What a MoaF-Like Domain Asks of a Small Helical Binder

The only tryptophan in this target sits on a strand, in a pocket it shares with a phenylalanine, a valine and a histidine. Pockets like this attract binder designers: they are greasy enough to bury a side chain, yet they have polar atoms that a well-chosen partner might use. The target is a MoaF-like domain-containing protein from Bacteroidota, and the binder is a 69-residue minibinder with three helices.

Every structure and every verdict below is a prediction model's view of the interface, not a lab result. Whether any of these designs really binds is unknown.

Target sequence: MKNSLTGKTFLADLGAFKSELFFESENSLVFKIVDGGGPGEQGHTEKVQITISQVRPQVYMVAWKEATGATVTHIEDHENGILYSNATLPDGSFYPMKGTIRIL

Starting design: MERELTPEEKRREAEEAYREVLRLLREIRRNGRRRRTIRRLRRHARRVMRYGGGKLSFGEAQAVPAALQ

Predicted structure:
Amino acid sequence: MKNSLTGKTFLADLGAFKSELFFESENSLVFKIVDGGGPGEQGHTEKVQITISQVRPQVYMVAWKEATGATVTHIEDHENGILYSNATLPDGSFYPMKGTIRIL
Amino acid sequence: MERELTPEEKRREAEEAYREVLRLLREIRRNGRRRRTIRRLRRHARRVMRYGGGKLSFGEAQAVPAALQ
């Protein structure tokens, strides 16, 4: 499957934390936790295997599991720059959030 | 006179704050969103972002702002 996200990096902003999302391939993504240029070390970087579906032109559902066991499901509305993100941690806690997404 | 933390001190600060954030998120799940717990979570989340935001995964990092809602 080919999609328009591959090869691009996006900034996801979900509040106190920001992340850069690099779509490395059609089935992989590298995220990096950033804080908007604050002091200290660069954030955690992790490559994950993703499932991606085009819901509508410029709108994608992206899902992955992290090394910690957390799962993340996104609806990425690249037309309007809106990100819906659901995270579920290994203990079952659930964190639905709405934020923004833009190309870097 | 204040001085900047050394790299080792920053790592220690980040590790401690990271453990506290995870502990507080579990506490919220078990005991609810008590004012004291939320205040502590906000404080330690700022420490993690200052010195070691990279220890949190994407899902873990997302939990902090969601828990503060």

The tryptophan is Trp64, and in the starting design the binder's Phe58 fills its pocket. Phe58 opens helix 3, which runs on past the target's Ser85, Tyr95 and Met97. The loop before that helix passes Glu66 and Phe17, while helix 1 brings Arg29 to Asp91. Each variant below is built on the working design, and its mutations are kept only if it is predicted to be better.

The opening variant is Ser57Asp. Ser57 lies in the loop just before helix 3, where it hydrogen-bonds to the target's Glu66. With aspartate there, binding is predicted to deteriorate versus the working design, which stays as it was. The model finds no dependable placement for this variant, so new contacts can't be read. A likely reason is charge, since aspartate puts a second negative group beside Glu66.

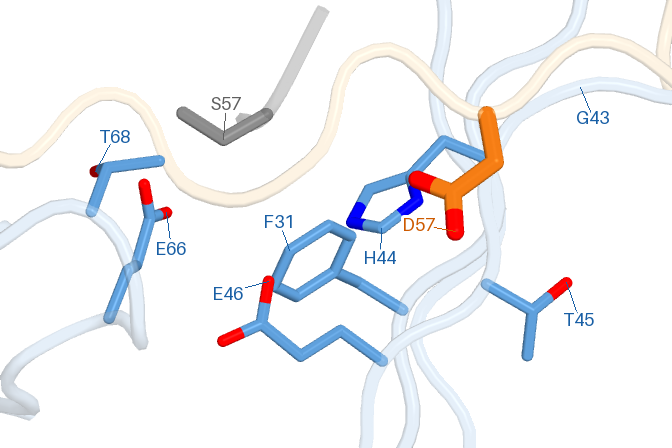
Close-up of Ser57Asp laid onto the earlier design's pose, with the old side chain gray, the new one orange and the target's residues blue, including Phe31, His44, Glu46 and Glu66. Throughout, dashed lines are the polar contacts of just the one model drawn; some don't hold up in repeat predictions, and the text doesn't count them.

Next is Glu60Lys, in the first turn of helix 3. Glu60 only grazes the target, at Thr68 and Leu89. Once the mutation is made, the predicted interaction with the target is undermined, and the lysine is not kept. The variant's pose is too uncertain to interpret, and the old residue's light contacts don't explain the loss.

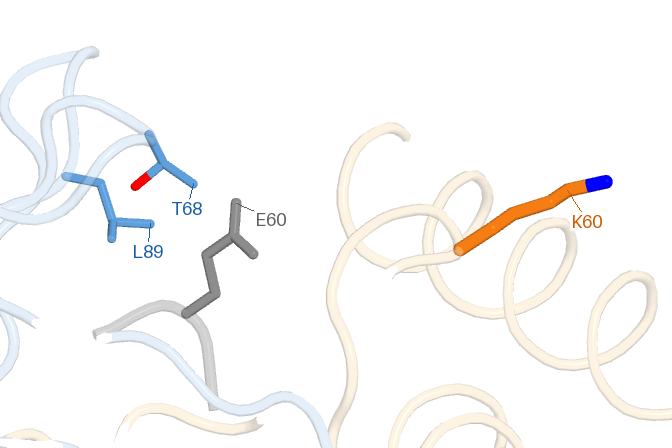
Close-up of Glu60Lys laid onto the earlier design's pose, with the target's Thr68 and Leu89.

Ala63Met comes one turn further along the same helix. Ala63 is a small residue resting against the target's Tyr95. By the model's estimate, the mutation makes the binder hold the target worse, so alanine stays. Again there is no trustworthy pose to inspect. Size is the plainest suspect: methionine is much longer than alanine and may not fit against Tyr95.

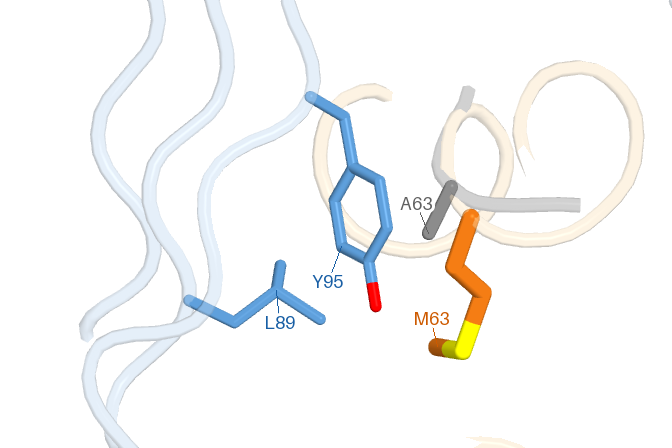
Close-up of Ala63Met, with the target's Leu89 and Tyr95.

Ser57Arg returns to the loop serine and its hydrogen bond to Glu66, this time with a positive charge. If I had to sum up the predicted effect in a word, it'd be worse, and Ser57 remains. The model can't place this variant reliably either. Opposite charges should attract, so charge alone can't account for position 57. Arginine's bulk may be the trouble here.

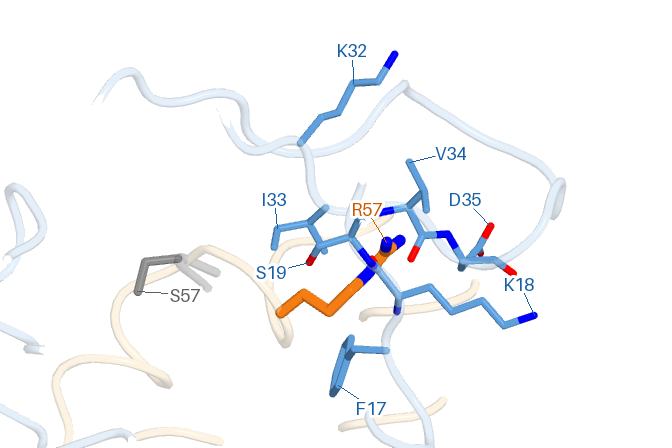
Close-up of Ser57Arg laid onto the earlier design's pose, with target residues including Phe17, Ile33 and Asp35.

Leu56Ser + Phe58Asn changes two residues together. Leu56, in the loop, leans on the target's Phe17. Phe58 sits among Leu14, Ser19, Leu21, Phe31, Ile33, Trp64, Val72 and His74, and its backbone hydrogen-bonds to Glu66. For the binder in complex with the target, this is predicted to be an affinity-reducing change, and it is dropped. No clear pose emerges. Both mutations swap a greasy side chain for a small polar one, which probably costs nonpolar contact, but the pair can't show which matters more.

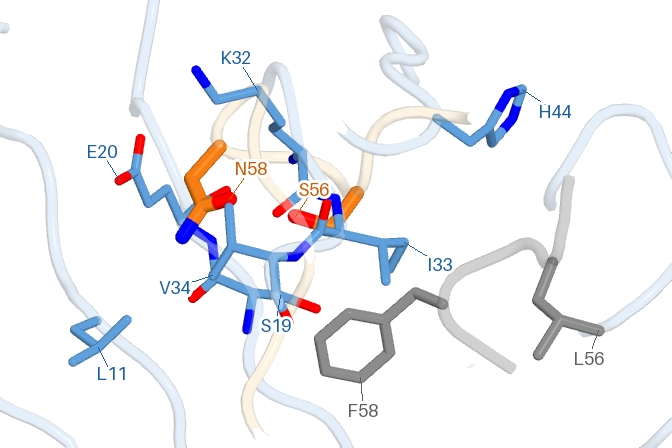
Close-up of Leu56Ser + Phe58Asn laid onto the earlier design's pose, with target residues including Ser19, Ile33 and His44.

Arg50Gln + Phe58His also works on the pocket. Arg50, near the end of helix 2, touches the target's Pro39, and Phe58 has the surroundings just described. Grafting the pair onto the working design improves its predicted grip on the target, so both mutations are carried forward. His58 hydrogen-bonds to Ser19 and His74 while still resting on Ser19, Phe31, Trp64, Val72 and His74. It gives up Leu14, Leu21, Ile33 and the backbone bond to Glu66. Gln50 makes no steady contact, and Ser57 now also meets Phe31. Histidine is both aromatic and polar, which plausibly suits this mixed pocket, though the two mutations were never separated.

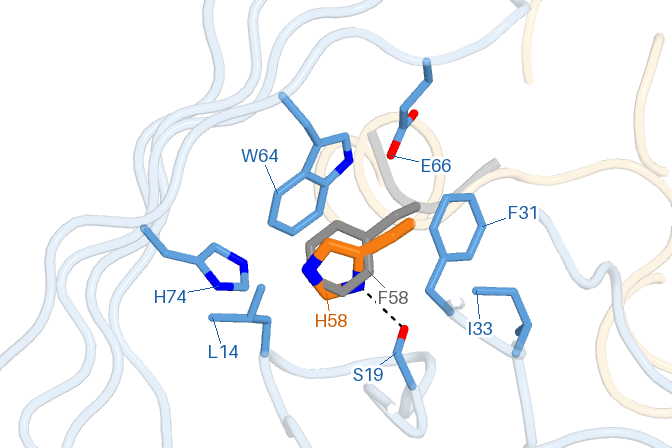
Close-up of Phe58His, with the target's Ser19, Phe31, Trp64 and His74 among the residues drawn.

Gln62Thr moves to the middle of helix 3. Gln62 lies against the target's Leu14, Ser85 and Ala87, and its side chain hydrogen-bonds to Ser85 and to the backbone of Ser85 and Tyr95. With threonine, binding is predicted to improve over the working design, and the mutation is kept. Thr62 holds a hydrogen bond to Ser85 and touches Ser85 and Ala87. Nearby, Ala63 gains Leu89 and Pro65 loses Gly15. The residue itself makes fewer contacts than before, so contacts don't explain the gain. A shorter side chain that is still polar may simply fit better.

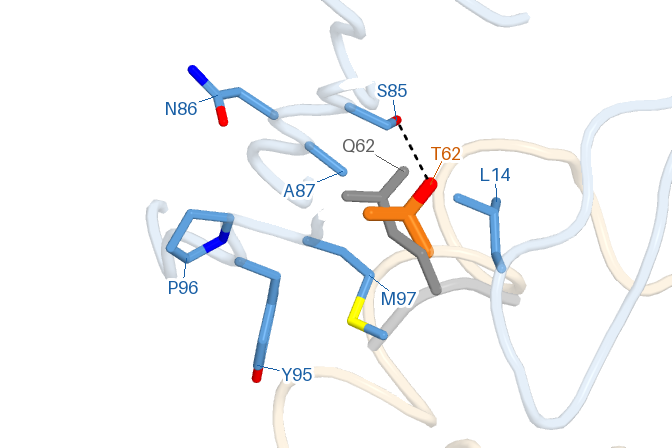
Close-up of Gln62Thr, with the target's Leu14, Ser85, Ala87 and Tyr95 among the residues drawn.

Leu56Pro + Ala63Val pairs the loop leucine on Phe17 with the helix 3 alanine, which now touches Leu89 and Tyr95. Once both are made, the predicted interaction with the target is badly undermined, and neither is kept. The model offers no firm pose. Valine is bulkier than alanine, in keeping with a tight fit at position 63, but the proline could equally be to blame.

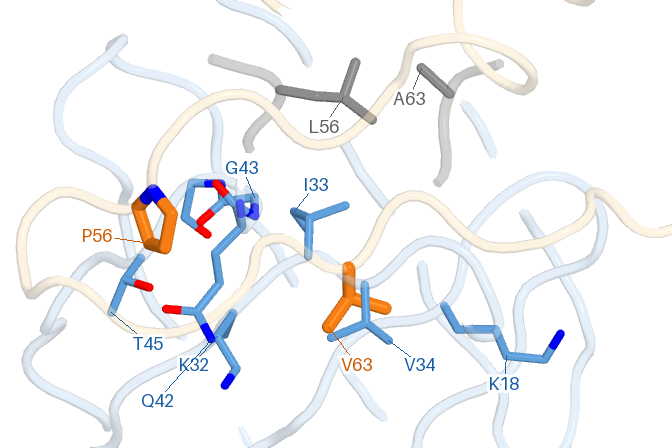
Close-up of Leu56Pro + Ala63Val laid onto the earlier design's pose, with target residues including Ile33, Gly43 and His44.

Ser57Phe tries an aromatic residue at the loop serine, which rests against Phe31 and hydrogen-bonds to Glu66. The mutation is predicted to make the binder hold the target far worse, and serine stays. The new contacts can't be resolved. Phenylalanine is large and its side chain can't replace the serine's hydrogen bond, so both size and lost polarity may count.

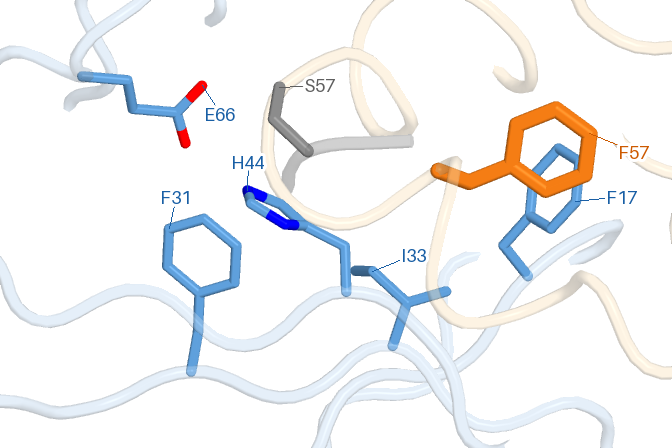
Close-up of Ser57Phe laid onto the earlier design's pose, with the target's Phe17, Phe31, Ile33, His44 and Glu66.

Lys55Glu + Gln69Met touches both ends of the region after helix 2. Lys55, in the loop, just brushes the target's His44, and Gln69, the binder's last residue, rests on Met97. Summed up in a word, the predicted effect is worse, and by a wide margin, so the working design is unchanged. There is no settled pose to examine. The old contacts don't explain so large a drop, as a nonpolar methionine might have been expected to suit Met97.

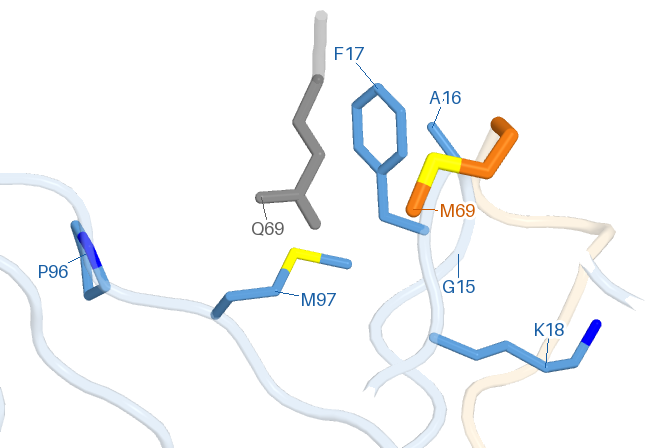
Close-up of Gln69Met laid onto the earlier design's pose, with target residues including Ala16, Phe17, Pro96 and Met97.

Pro65Ala sits toward the end of helix 3, where Pro65 lies against the target's Leu14, Ala16 and Met97. For the binder in complex with the target, this is predicted to be an affinity-enhancing change, and alanine joins the working design. Ala65 keeps Leu14 and Met97 but loses Ala16, and Val48 on helix 2 lets go of Phe17. Contacts shrink slightly, so they don't explain the gain. Alanine is smaller and still nonpolar, which may ease the fit.

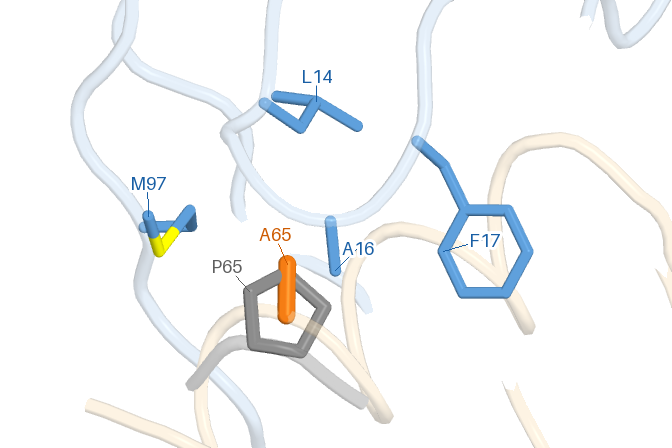
Close-up of Pro65Ala, with the target's Leu14, Ala16, Phe17 and Met97.

Leu25Phe + Ala66Glu reaches Tyr95 from two sides. Leu25, on helix 1, touches Tyr95, and Ala66, on helix 3, touches Tyr95 and Met97. Grafting the pair onto the working design loosens its predicted grip on the target, so neither stays. Yet contacts grow: Phe25 adds Leu89, and Glu66 of the binder adds Pro96. One possible cause is the glutamate's charge, poorly matched to nonpolar Pro96 and Met97, but the pair leaves this open.

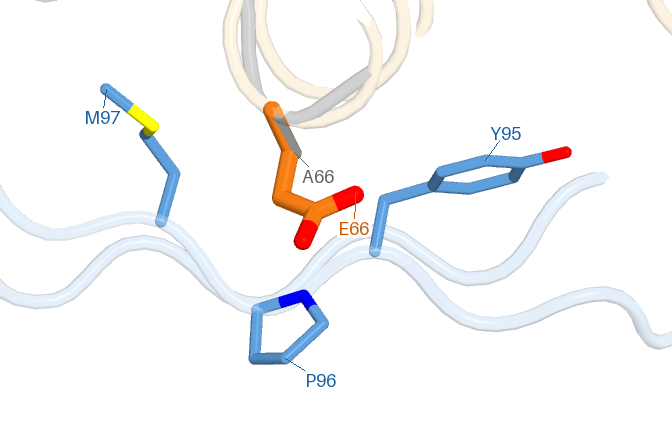
Close-up of Ala66Glu, with the target's Tyr95, Pro96 and Met97.

His44Gln + Lys55Asp changes the binder's own His44, on helix 2, which has no steady contact with the target, along with Lys55, which brushes the target's His44. Binding is predicted to hold steady versus the working design, which is left as it was. The contacts are the same as before. Reversing the charge at position 55 seems tolerable in this setting, probably because the residue hardly engages the target.

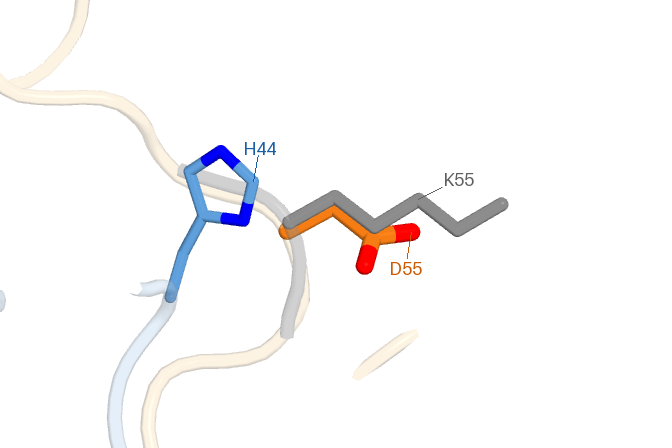
Close-up of Lys55Asp, with the target's His44.

Arg29Lys + Gln50Asn goes back to helix 1, where Arg29 forms a salt bridge with the target's Asp91 and also touches Ser93. Gln50 has no steady partner. Once both are made, the predicted interaction is preserved as in the working design, and the pair is not adopted. Lys29 still touches Asp91 and Ser93 and hydrogen-bonds to the backbone of Asp91. Asn50 stays idle, and His58 loses its packing against Ser19. Lysine keeps the positive charge near Asp91, which likely explains the even result.

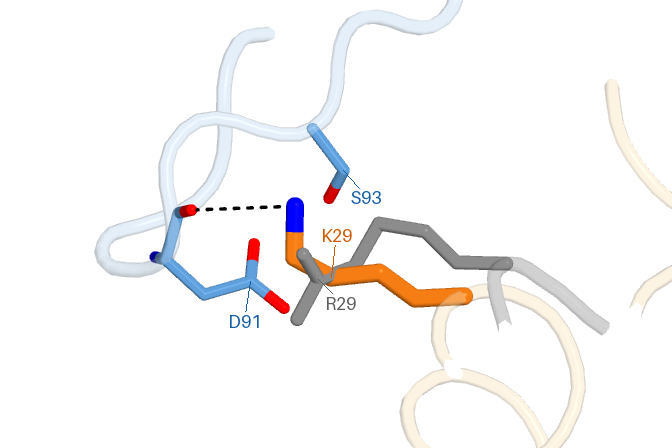
Close-up of Arg29Lys, with the target's Asp91 and Ser93.

Ala63Met comes up again, now on the changed background, where Ala63 touches Leu89 and Tyr95. The mutation is predicted to make the binder hold the target far worse, and alanine remains. This time the contacts are visible, and there are more of them: Met63 meets Ala87, Thr88, Leu89, Ser93, Phe94 and Tyr95, and Thr62 reaches Met97. But Leu25 loses Tyr95, and Arg29 loses Asp91 and its salt bridge. The larger side chain may be pushing helix 1 out of place.

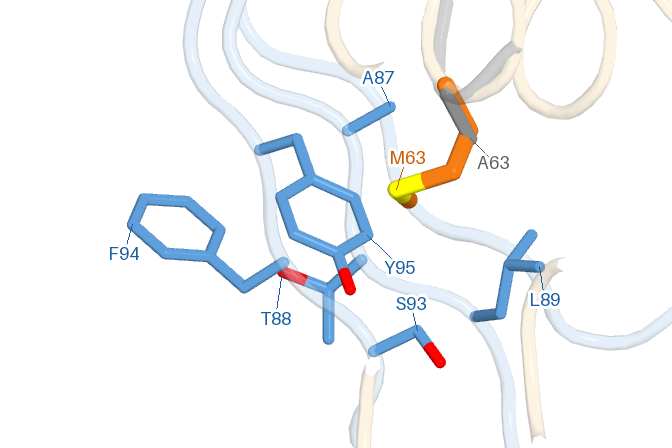
Close-up of Ala63Met on the later working design, with the target's Ala87, Leu89, Ser93, Phe94 and Tyr95 among the residues drawn.

Ala45Leu tests the face of helix 2, where Ala45 rests on the target's Phe17. The predicted effect, in a word, is worse, and Ala45 stays. Leu45 only skims Ala16. Met49 loses Phe17, Arg29 no longer rests on Asp91, and His58 no longer rests on Ser19. Leucine's extra size probably crowds this spot.

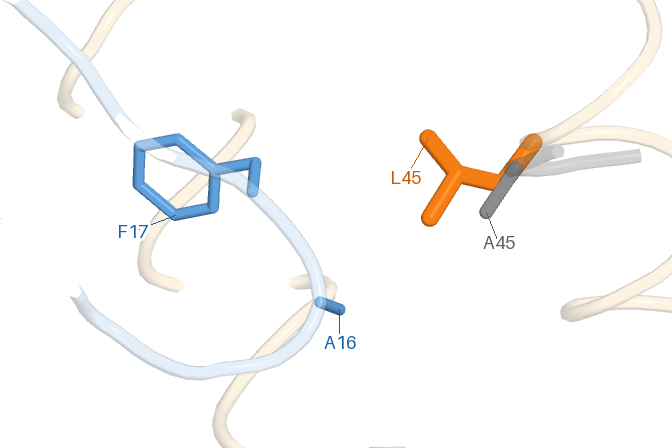
Close-up of Ala45Leu, with the target's Ala16 and Phe17.

Arg40Glu lies earlier on helix 2, where Arg40 has no steady contact with the target. For the binder in complex with the target, this is predicted to be an affinity-neutral change, and it is not carried forward. Glu40 makes no steady contact either, so even a full reversal of charge has little to act on.

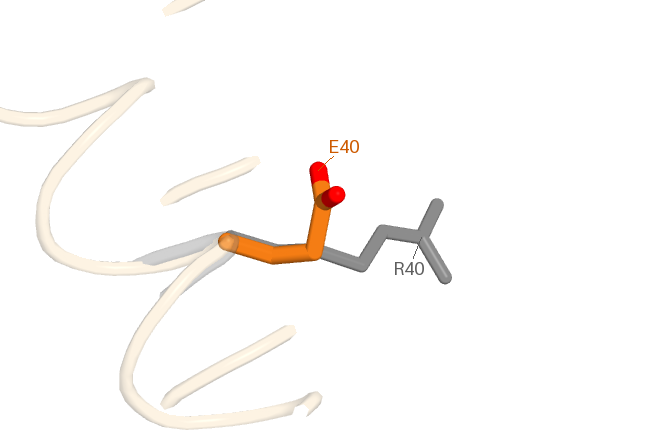
Close-up of Arg40Glu, where no target residue is close enough to be drawn.

The best design overall is therefore the one that Pro65Ala completed. It carries Arg50Gln, Phe58His, Gln62Thr and Pro65Ala, and is predicted to bind far better than the starting design.

Final design: MERELTPEEKRREAEEAYREVLRLLREIRRNGRRRRTIRRLRRHARRVMQYGGGKLSHGEATAVAAALQ

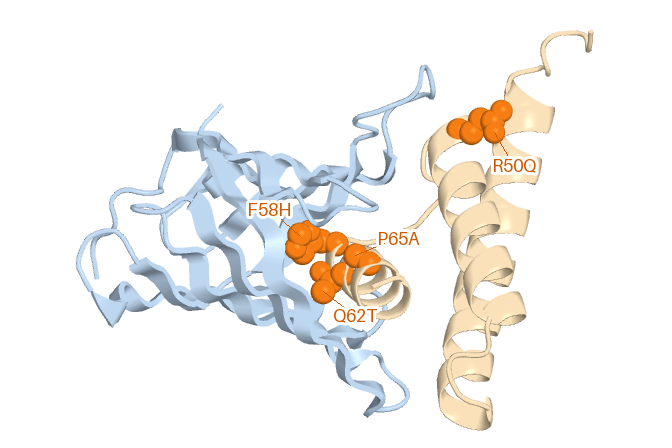
The whole final complex, with the target pale blue, the binder pale orange and the side chains that differ from the start shown as orange spheres.

What does this target want from a binder? In the pocket around Trp64, the predictions favor an aromatic side chain that can also hydrogen-bond, as His58 does with Ser19 and His74, though its gain came together with Arg50Gln. Beside Glu66 they favor a small, neutral, polar residue: Ser57 outlasted aspartate, arginine and phenylalanine. Near Ser85 and Ala87, compact and polar Thr62 is preferred to glutamine. Alanine suits position 65, against Leu14 and Met97.

The predictions also favor keeping the helices slim where they meet the target. Ala63, by Leu89 and Tyr95, did not tolerate methionine on either background, and Ala45, on Phe17, did not tolerate leucine. A positive charge at position 29 suits Asp91, whether from arginine or, it seems, lysine. Glu60 is better not turned into lysine, for reasons the contacts don't show. Leu56 on Phe17, Ala66 by Tyr95 and Met97, and Gln69 on Met97 look worth keeping, but each was changed only alongside another residue, so that advice is tentative. The lesson most worth carrying elsewhere is that more contacts did not reliably mean a better prediction: fit and matching polarity seem to matter more.